User: How does this starting nanobody sit on its target, a HEPN domain-containing protein from Bacillota?

Target: MNYWLDMGEYDLNTAKAMLDTKRYLYVGFMCHQVIEKMLKGSYVSQKEEVPPYTHNLAYLAELTGLTEEFTEDQRAFIRELRPLNIETRYPENKERIMQALDNEKCLEIYSKTKELSEWIQKRLRS

Starting nanobody: QVQLVESGGGLVQPGGSLRLSCAASGFSFRITSMSWVRQAPGEGFEWVSSISLVNITEDGDSAKGRFTTSRDDAKNTLYLQMSNLQPEDTGVYYCATEYDFGGRRRFGSWGQGTQVTVSS

Predicted complex (target, then binder):
Amino acid sequence: MNYWLDMGEYDLNTAKAMLDTKRYLYVGFMCHQVIEKMLKGSYVSQKEEVPPYTHNLAYLAELTGLTEEFTEDQRAFIRELRPLNIETRYPENKERIMQALDNEKCLEIYSKTKELSEWIQKRLRS
Amino acid sequence: QVQLVESGGGLVQPGGSLRLSCAASGFSFRITSMSWVRQAPGEGFEWVSSISLVNITEDGDSAKGRFTTSRDDAKNTLYLQMSNLQPEDTGVYYCATEYDFGGRRRFGSWGQGTQVTVSS
């Protein structure tokens, strides 16, 4: 039983709800949280230790060894999630993020988040 | 297949301006971070600037205060507005897709580049 994977799935469902209600800033944020939690879940599954306290997705991917297994597109997507963690952003960046996110972008972000999340989980069951 | 085609280069006098474009196809441009990278004659590649899917930019030392990077997702086009150009800005300018590897910026697909020449 992996607490991080369960919470990641919960966050994915939350991202969908935000998309359906057009709360695009929080679609971005929740998608970042999904992948963070899936990577932390992978860390726990491999090392049986508490994952590092960090929001850095690329760092977590490196620690789990998943970076070398990712496709170029998956590595690129990890970078694209970084600015969407609005808890670590100043208000001026938040306004730019709000203006840049629309339904088409959020649908693509959500879809790629779901795909990567499923890919990570399948890796853990192998 | 990813295609990136740069244009807008040319000959300009010192202090002049140019606007470079990069037409992109074959990938999800609207959610992809993009970079401008340049190469002076006989030199290595120098990162110029980056822009994220949410229009947050990062500029290299050579670009700060003079160059503005932007994107038009409806047209799948990346732009570099260059001003106050100097001879040391001469080189081939490439657009590239960008990704993170081990916390370091890496470049994926590249265009063929467009020549920028700054001389009297």
């Amino acid at each position: 039983m992996n607490y991080w994977l369960d919470m990641g799935e919960y966050d994915l469902n939350t991202a969908k709800a935000m998309l359906d209600t057009k709360r695009y800033l929080y679609v971005g944020f929740m998608c970042h949280q999904v992948i963070e939690k899936m990577l932390k879940g992978s860390y726990v599954s491999q090392k049986e230790e508490v994952p590092p306290y960090t929001h850095n997705l690329a760092y977590l991917a490196e620690l789990t060894g998943l970076t070398e297994e990712f496709t170029e597109d998956q590595r690129a997507f990890i970078r694209e999630l970084r600015p969407l963690n609005i808890e670590t952003r100043y208000p001026e960046n938040k306004e730019r993020i709000m203006q840049a996110l629309d339904n088409e972008k959020c649908l693509e972000i959500y879809s790629k988040t779901k795909e990567l999340s499923e890919w990570i989980q399948k890796r853990l069951r192998s | 297949q990813v295609q990136l085609v740069e244009s807008g280069g040319g000959l300009v006098q010192p202090g002049g301006s140019l606007r470079l474009s990069c037409a992109a196809s074959g990938f999800s441009f609207r959610i992809t971070s993009m970079s401008w990278v340049r190469q002076a004659p006989g030199e290595g590649f120098e990162w110029v600037s980056s822009i994220s899917l949410v229009n947050i930019t990062e500029d290299g030392d050579s670009a700060k205060g003079r160059f503005t990077t932007s994107r038009d997702d409806a047209k799948n086009t990346l732009y570099l507005q260059m001003s106050n150009l100097q001879p040391e800005d001469t080189g081939v300018y490439y657009c590239a897709t960008e990704y993170d590897f081990g916390g370091r910026r890496r470049f994926g697909s590249w265009g063929q580049g467009t020549q920028v020449t700054v001389s009297s």

Model: It lies across a mostly helical surface. In CDR1, R30 forms salt bridges with the target's E104 and E108, and S33 hydrogen-bonds to E80. In CDR2, L53 rests on the target's E80 and I109, while V54 sits among P83, I97, A100 and L101. In CDR3, E98 pairs with the target's R79, and Y99 lies against R75 and A76. Numbering is sequential along each chain, not an antibody scheme. All structures and binding outcomes here come from a prediction model, not from measurement.

User: Does a variant with I31E, I56Q and F101H retain less affinity than the starting design?

Model: Yes, it is predicted to retain less, and it has no reliable pose. In the start, I31 leans on the target's E108 and K112, I56 grazes P83, R96 and I97, and F101 rests on T67. Making all three more polar may cost packing, but their effects can't be separated. The start remains the current lead.

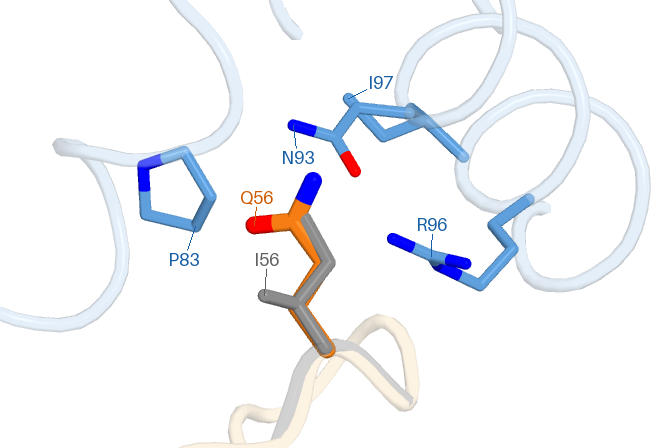
I56Q overlaid on the earlier pose near target P83, N93, R96 and I97, with the old side chain gray, the new one orange and target residues blue. Dashes in these pictures mark polar contacts in a single prediction; only those that persist from model to model count as bonds in the text.

User: Tighter or looser binding after I31L?

Model: Neither, really, in the prediction. Leucine keeps the contacts with the target's E108 and K112 and adds K105 and I109, while the binder's R30 stops packing on E108. The extra contacts bring no clear benefit, so I31 stays.

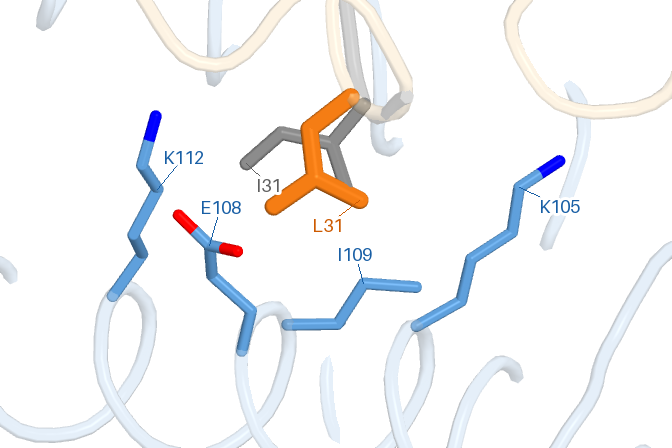
I31L beside target K105, E108, I109 and K112.

User: What happens to binding if we go with V54K?

Model: Predicted binding gets weaker, and the model can't place the variant with confidence. Valine fills a nonpolar patch made of the target's P83, I97, A100 and L101. A long, charged lysine probably fits poorly there and is costly to bury.

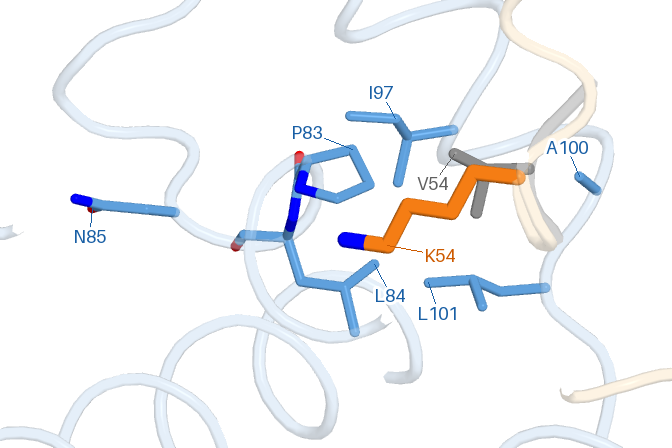
V54K overlaid on the earlier pose among target P83, L84, I97, A100 and L101.

User: Consider I31Y, V54M and I56H. Do they raise, lower or preserve binding?

Model: They lower it in the model, leaving no dependable pose. Methionine keeps position 54 nonpolar but may be too long for valine's patch. With rings also arriving at 31 and 56, no single change can be blamed.

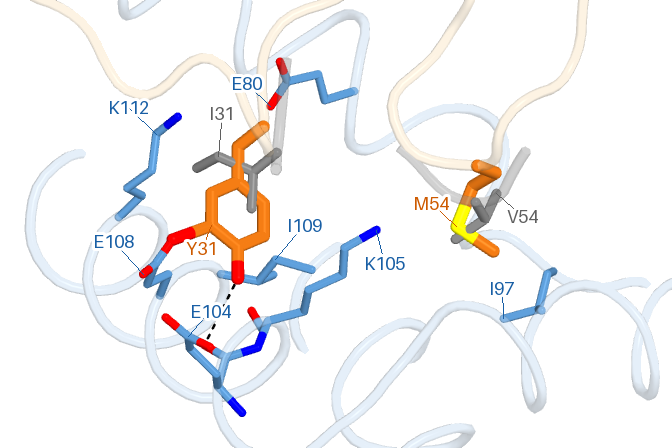
V54M and I31Y with target I97, E104, K105, E108 and K112.

User: If the L53V variant were made, would it lose grip on the target?

Model: Yes, its grip is expected to loosen, and its placement is uncertain. L53 packs against the target's E80 and I109, and its backbone hydrogen-bonds to K105. Valine is shorter and branches closer to the backbone, so it may not reach the same surface. The lead is unchanged.

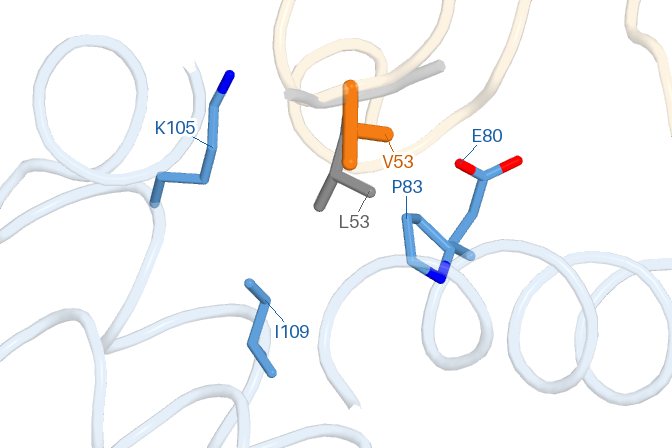
L53V near target E80, P83, K105 and I109.

User: Does the T32R variant retain less affinity than the current lead?

Model: No, it is predicted to hold far more. Threonine only brushes the target's E80. Arginine reaches out to form a salt bridge with the target's D73 and lies against A76, while the binder's I31 picks up K105. A long, positive side chain plausibly suits this acidic stretch of helix. This variant becomes the current lead.

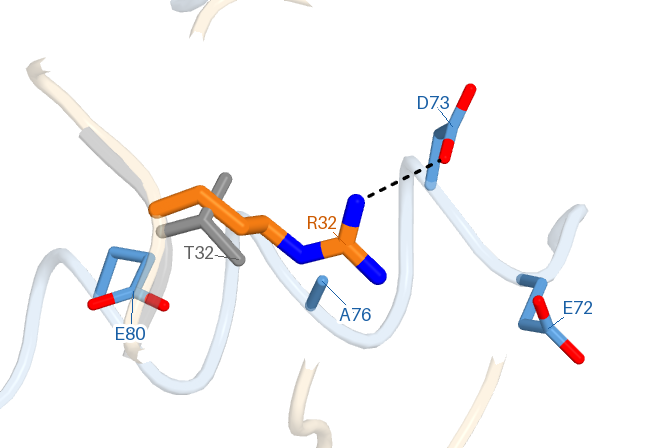
T32R with target E72, D73, A76 and E80.

User: Tighter or looser after I31Y on its own?

Model: Neither, as modelled. Tyrosine keeps the target's K105 and E108, gives up K112 and hydrogen-bonds to E104. A few contacts appear elsewhere, but the binder's S28 loses its hydrogen bond to E108, and R30 loses packing on E104 and E108. The trades seem to cancel, and I31 stays.

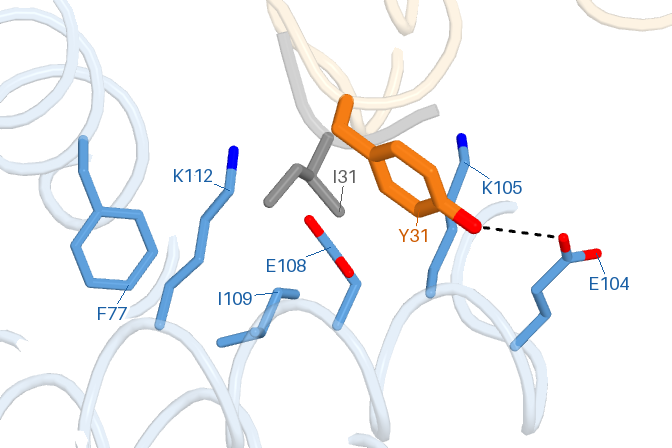
I31Y beside target E104, K105, E108 and K112.

User: What happens if we go with G102D?

Model: Nothing really; predicted binding is roughly unchanged. This CDR3 glycine hardly meets the target's E62, and aspartate puts a like charge near it. The position may be exposed enough for water to soften the repulsion. The change isn't kept.

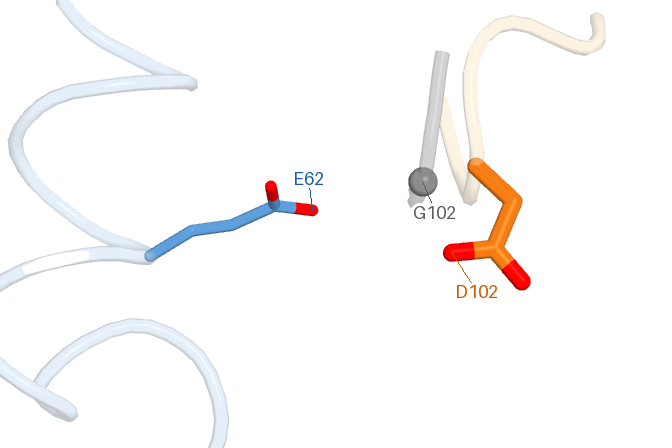
G102D near target E62.

User: Consider S52D. Does it raise, lower or preserve binding?

Model: It raises predicted binding by a large margin. Serine makes no consistent contact, whereas aspartate packs against the target's P83, and the binder's S33 settles onto R79. Some packing by R30 and L53 is lost, as is R32's salt bridge to the target's D73, so that bridge appears dispensable. A negative charge may suit the nearby target R79, but D52 shows no salt bridge, and the contacts only partly explain the gain. The current lead now carries T32R and S52D.

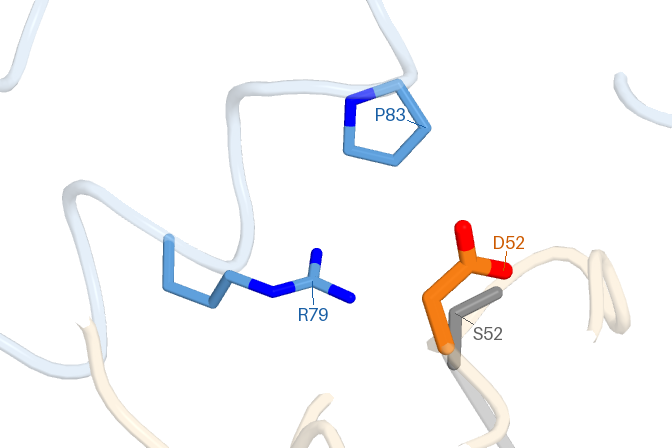
S52D with target R79 and P83.

User: Would an R30K variant lose grip?

Model: No, its predicted grip stays about the same. Lysine still lies on the target's E104 and K105 and pairs with E108, losing only the salt bridge to E104. Either positive residue seems adequate, and the lead keeps R30.

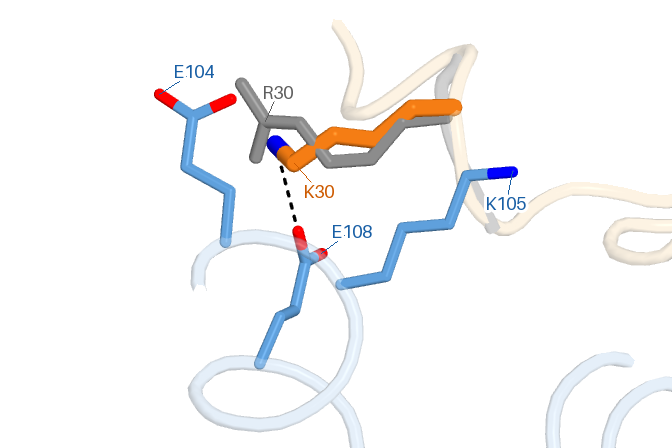
R30K beside target E104, K105 and E108.

User: Does I31L, made on this lead, retain less affinity?

Model: No, it is computed to retain about the same. Leucine trades the target's E80 for I109 and keeps K105, E108 and K112, while the binder's I56 gains N93. Position 31 looks tolerant of different bulky, uncharged side chains, and the lead stands.

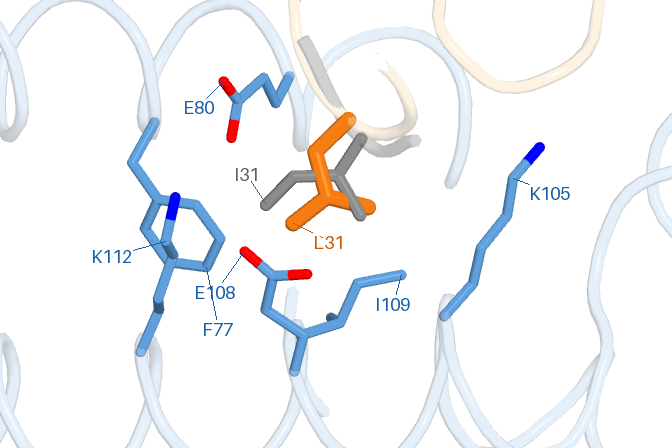
I31L with target E80, K105, E108, I109 and K112.

User: Tighter or looser after D52A?

Model: Much looser, in the prediction. Alanine loses the target's P83 and only skims E80. The binder's S33, L53 and V54 lose packing on R79, I109 and L101 respectively. The contacts given up with S52D return, including R32's salt bridge, without rescuing it. Since both serine and alanine fare far worse than aspartate, its size, its charge or both probably help seat the loop. D52 stays.

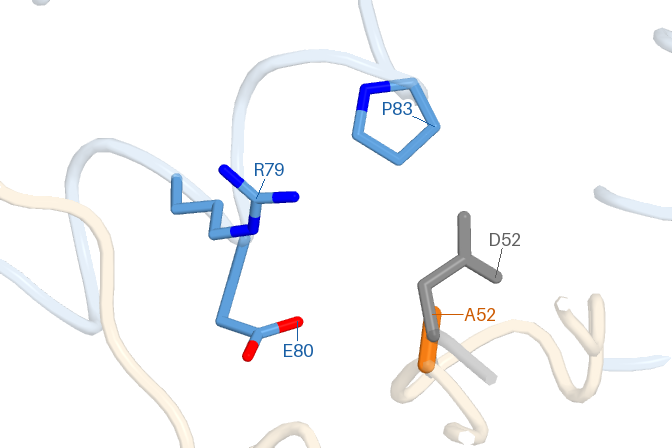
D52A near target R79, E80 and P83.

User: What happens if we combine R30K, F101Y and G103N?

Model: Predicted binding improves. K30 keeps the salt bridge to the target's E108, and Y101 covers T67 and R75 as phenylalanine does. N103 hydrogen-bonds to the target's N56, replacing glycine's backbone bond to E62. The binder's E98 gains a salt bridge to R82 and D100 packs on A58, although the binder's R105 ends up near the like-charged R82. R30K alone is neutral, so the gain probably involves the CDR3 changes, but neither is isolated. All three enter the current lead.

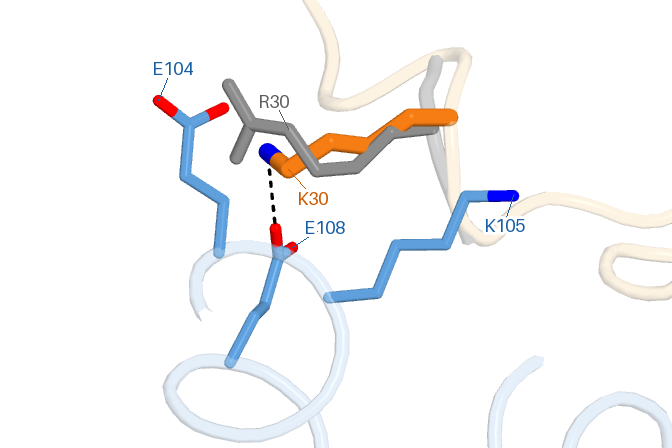
R30K beside target E104, K105 and E108.

User: Consider K30Y, D52I and L53Y. Do they raise, lower or preserve binding?

Model: They lower it sharply in the model. Y30 turns the salt bridge with the target's E108 into a hydrogen bond. I52 still touches P83 but has no charge. Y53 keeps I109 and adds E80, bonding to its backbone, but loses the backbone bond to K105. The binder's I31, S33 and V54 each lose a contact too. Removing two charges and enlarging position 53 could all contribute, and none of these changes is kept.

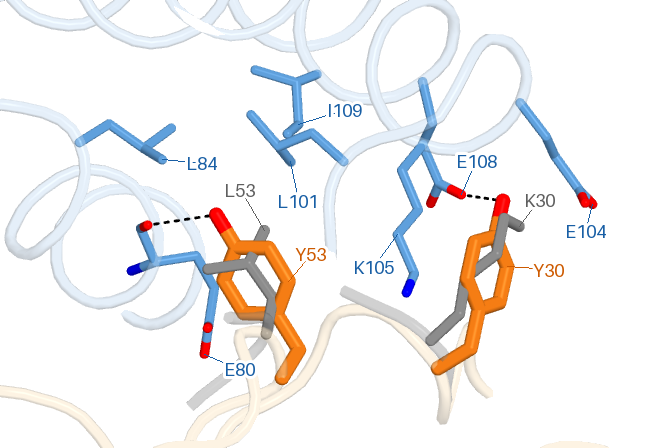
L53Y and K30Y with target E80, E104, K105, E108 and I109.

User: Would a Y99N variant lose grip?

Model: Yes, its modelled grip loosens. The tyrosine ring spreads over the target's E72, R75 and A76, while asparagine offers just a hydrogen bond to E72. The binder's E98 also loses its bridge to R82, and S33 its hydrogen bond to R79. The ring's broad packing probably steadies CDR3, so Y99 stays.

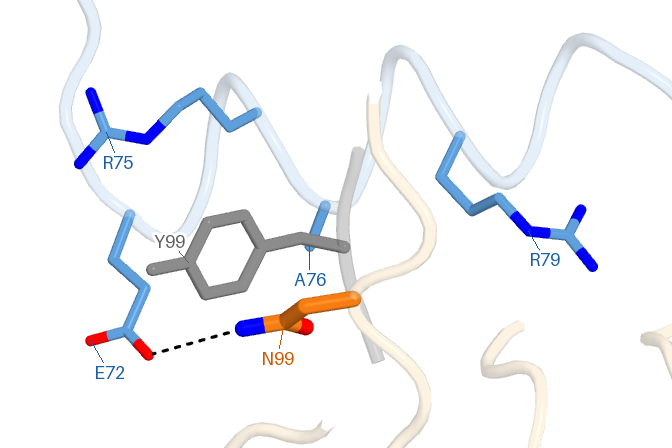
Y99N with target E72, R75, A76 and R79.

User: Does the S28M variant retain less affinity?

Model: Yes, less is predicted. Serine hydrogen-bonds to the target's E108, whereas methionine only packs on E104 and E108. The binder's K30 shifts its pairing from E108 to the target's D102 and E104. E108 thus loses polar partners and gains a greasy neighbor, which may explain the drop. S28 stays.

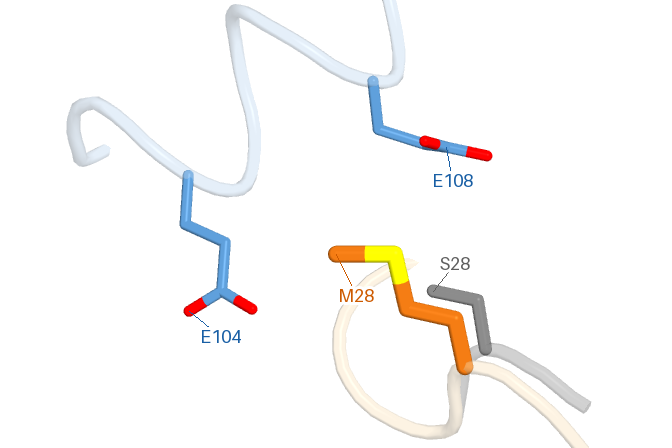
S28M beside target E104 and E108.

User: Tighter or looser after S33Y, I56F and E98Y?

Model: Looser, as computed. Y33 keeps the target's R79 but loses serine's hydrogen bonds to E80. Y98 scarcely reaches R79 and gives up glutamate's salt bridges to R79 and R82. F56 packs on the target's N93 and R96, which isoleucine only grazes, but the binder's N103 loses its bond to N56. The lost polar contacts are a likely cause, though no change is tested alone. The lead stays as it is.

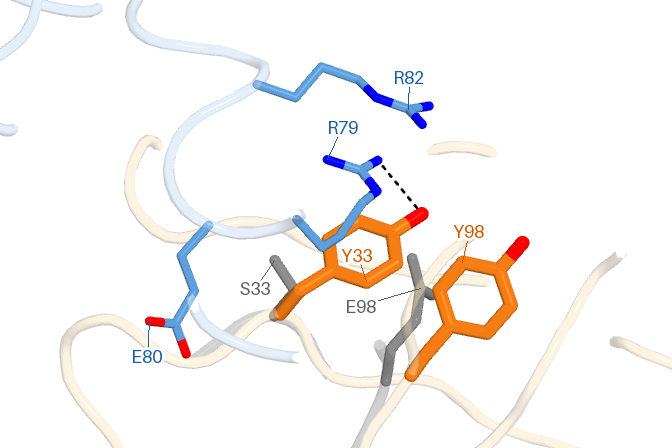
E98Y and S33Y with target R79, E80 and R82.

User: Which design comes out best overall?

Model: The one carrying R30K, T32R, S52D, F101Y and G103N. It is predicted to bind far better than the start, with a confidently modelled interface.

Final nanobody: QVQLVESGGGLVQPGGSLRLSCAASGFSFKIRSMSWVRQAPGEGFEWVSSIDLVNITEDGDSAKGRFTTSRDDAKNTLYLQMSNLQPEDTGVYYCATEYDYGNRRRFGSWGQGTQVTVSS

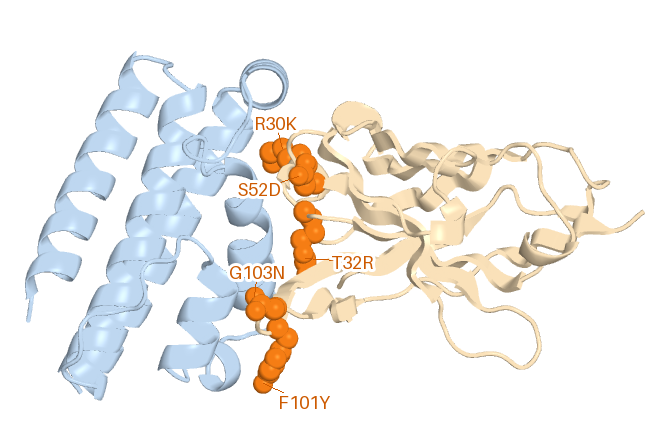
The final complex, with the target pale blue, the binder pale orange and side chains that differ from the start as orange spheres.

User: So what does this target want from a binder?

Model: The predictions favor arginine at binder position 32, lying on the target's A76, and aspartate at 52, against P83; these give the largest gains. Beside them, they favor leucine at 53 on I109 and a compact valine at 54 in the nonpolar patch. The target's E108 is well served by serine at 28 and lysine or arginine at 30.

In CDR3, they favor an aromatic ring at 99 over R75 and A76. The best design also sets E98 and D100 against the target's R79 and R82, bonds S33 to R79 and E80, and carries Y101 and N103, though none of these is tested individually.

The tested changes at binder positions 31 and 102 make little difference when made alone. The predictions argue against lysine at 54, shrinking 52, 53 or 99, methionine at 28, and combinations that trade salt bridges and hydrogen bonds for bulky rings.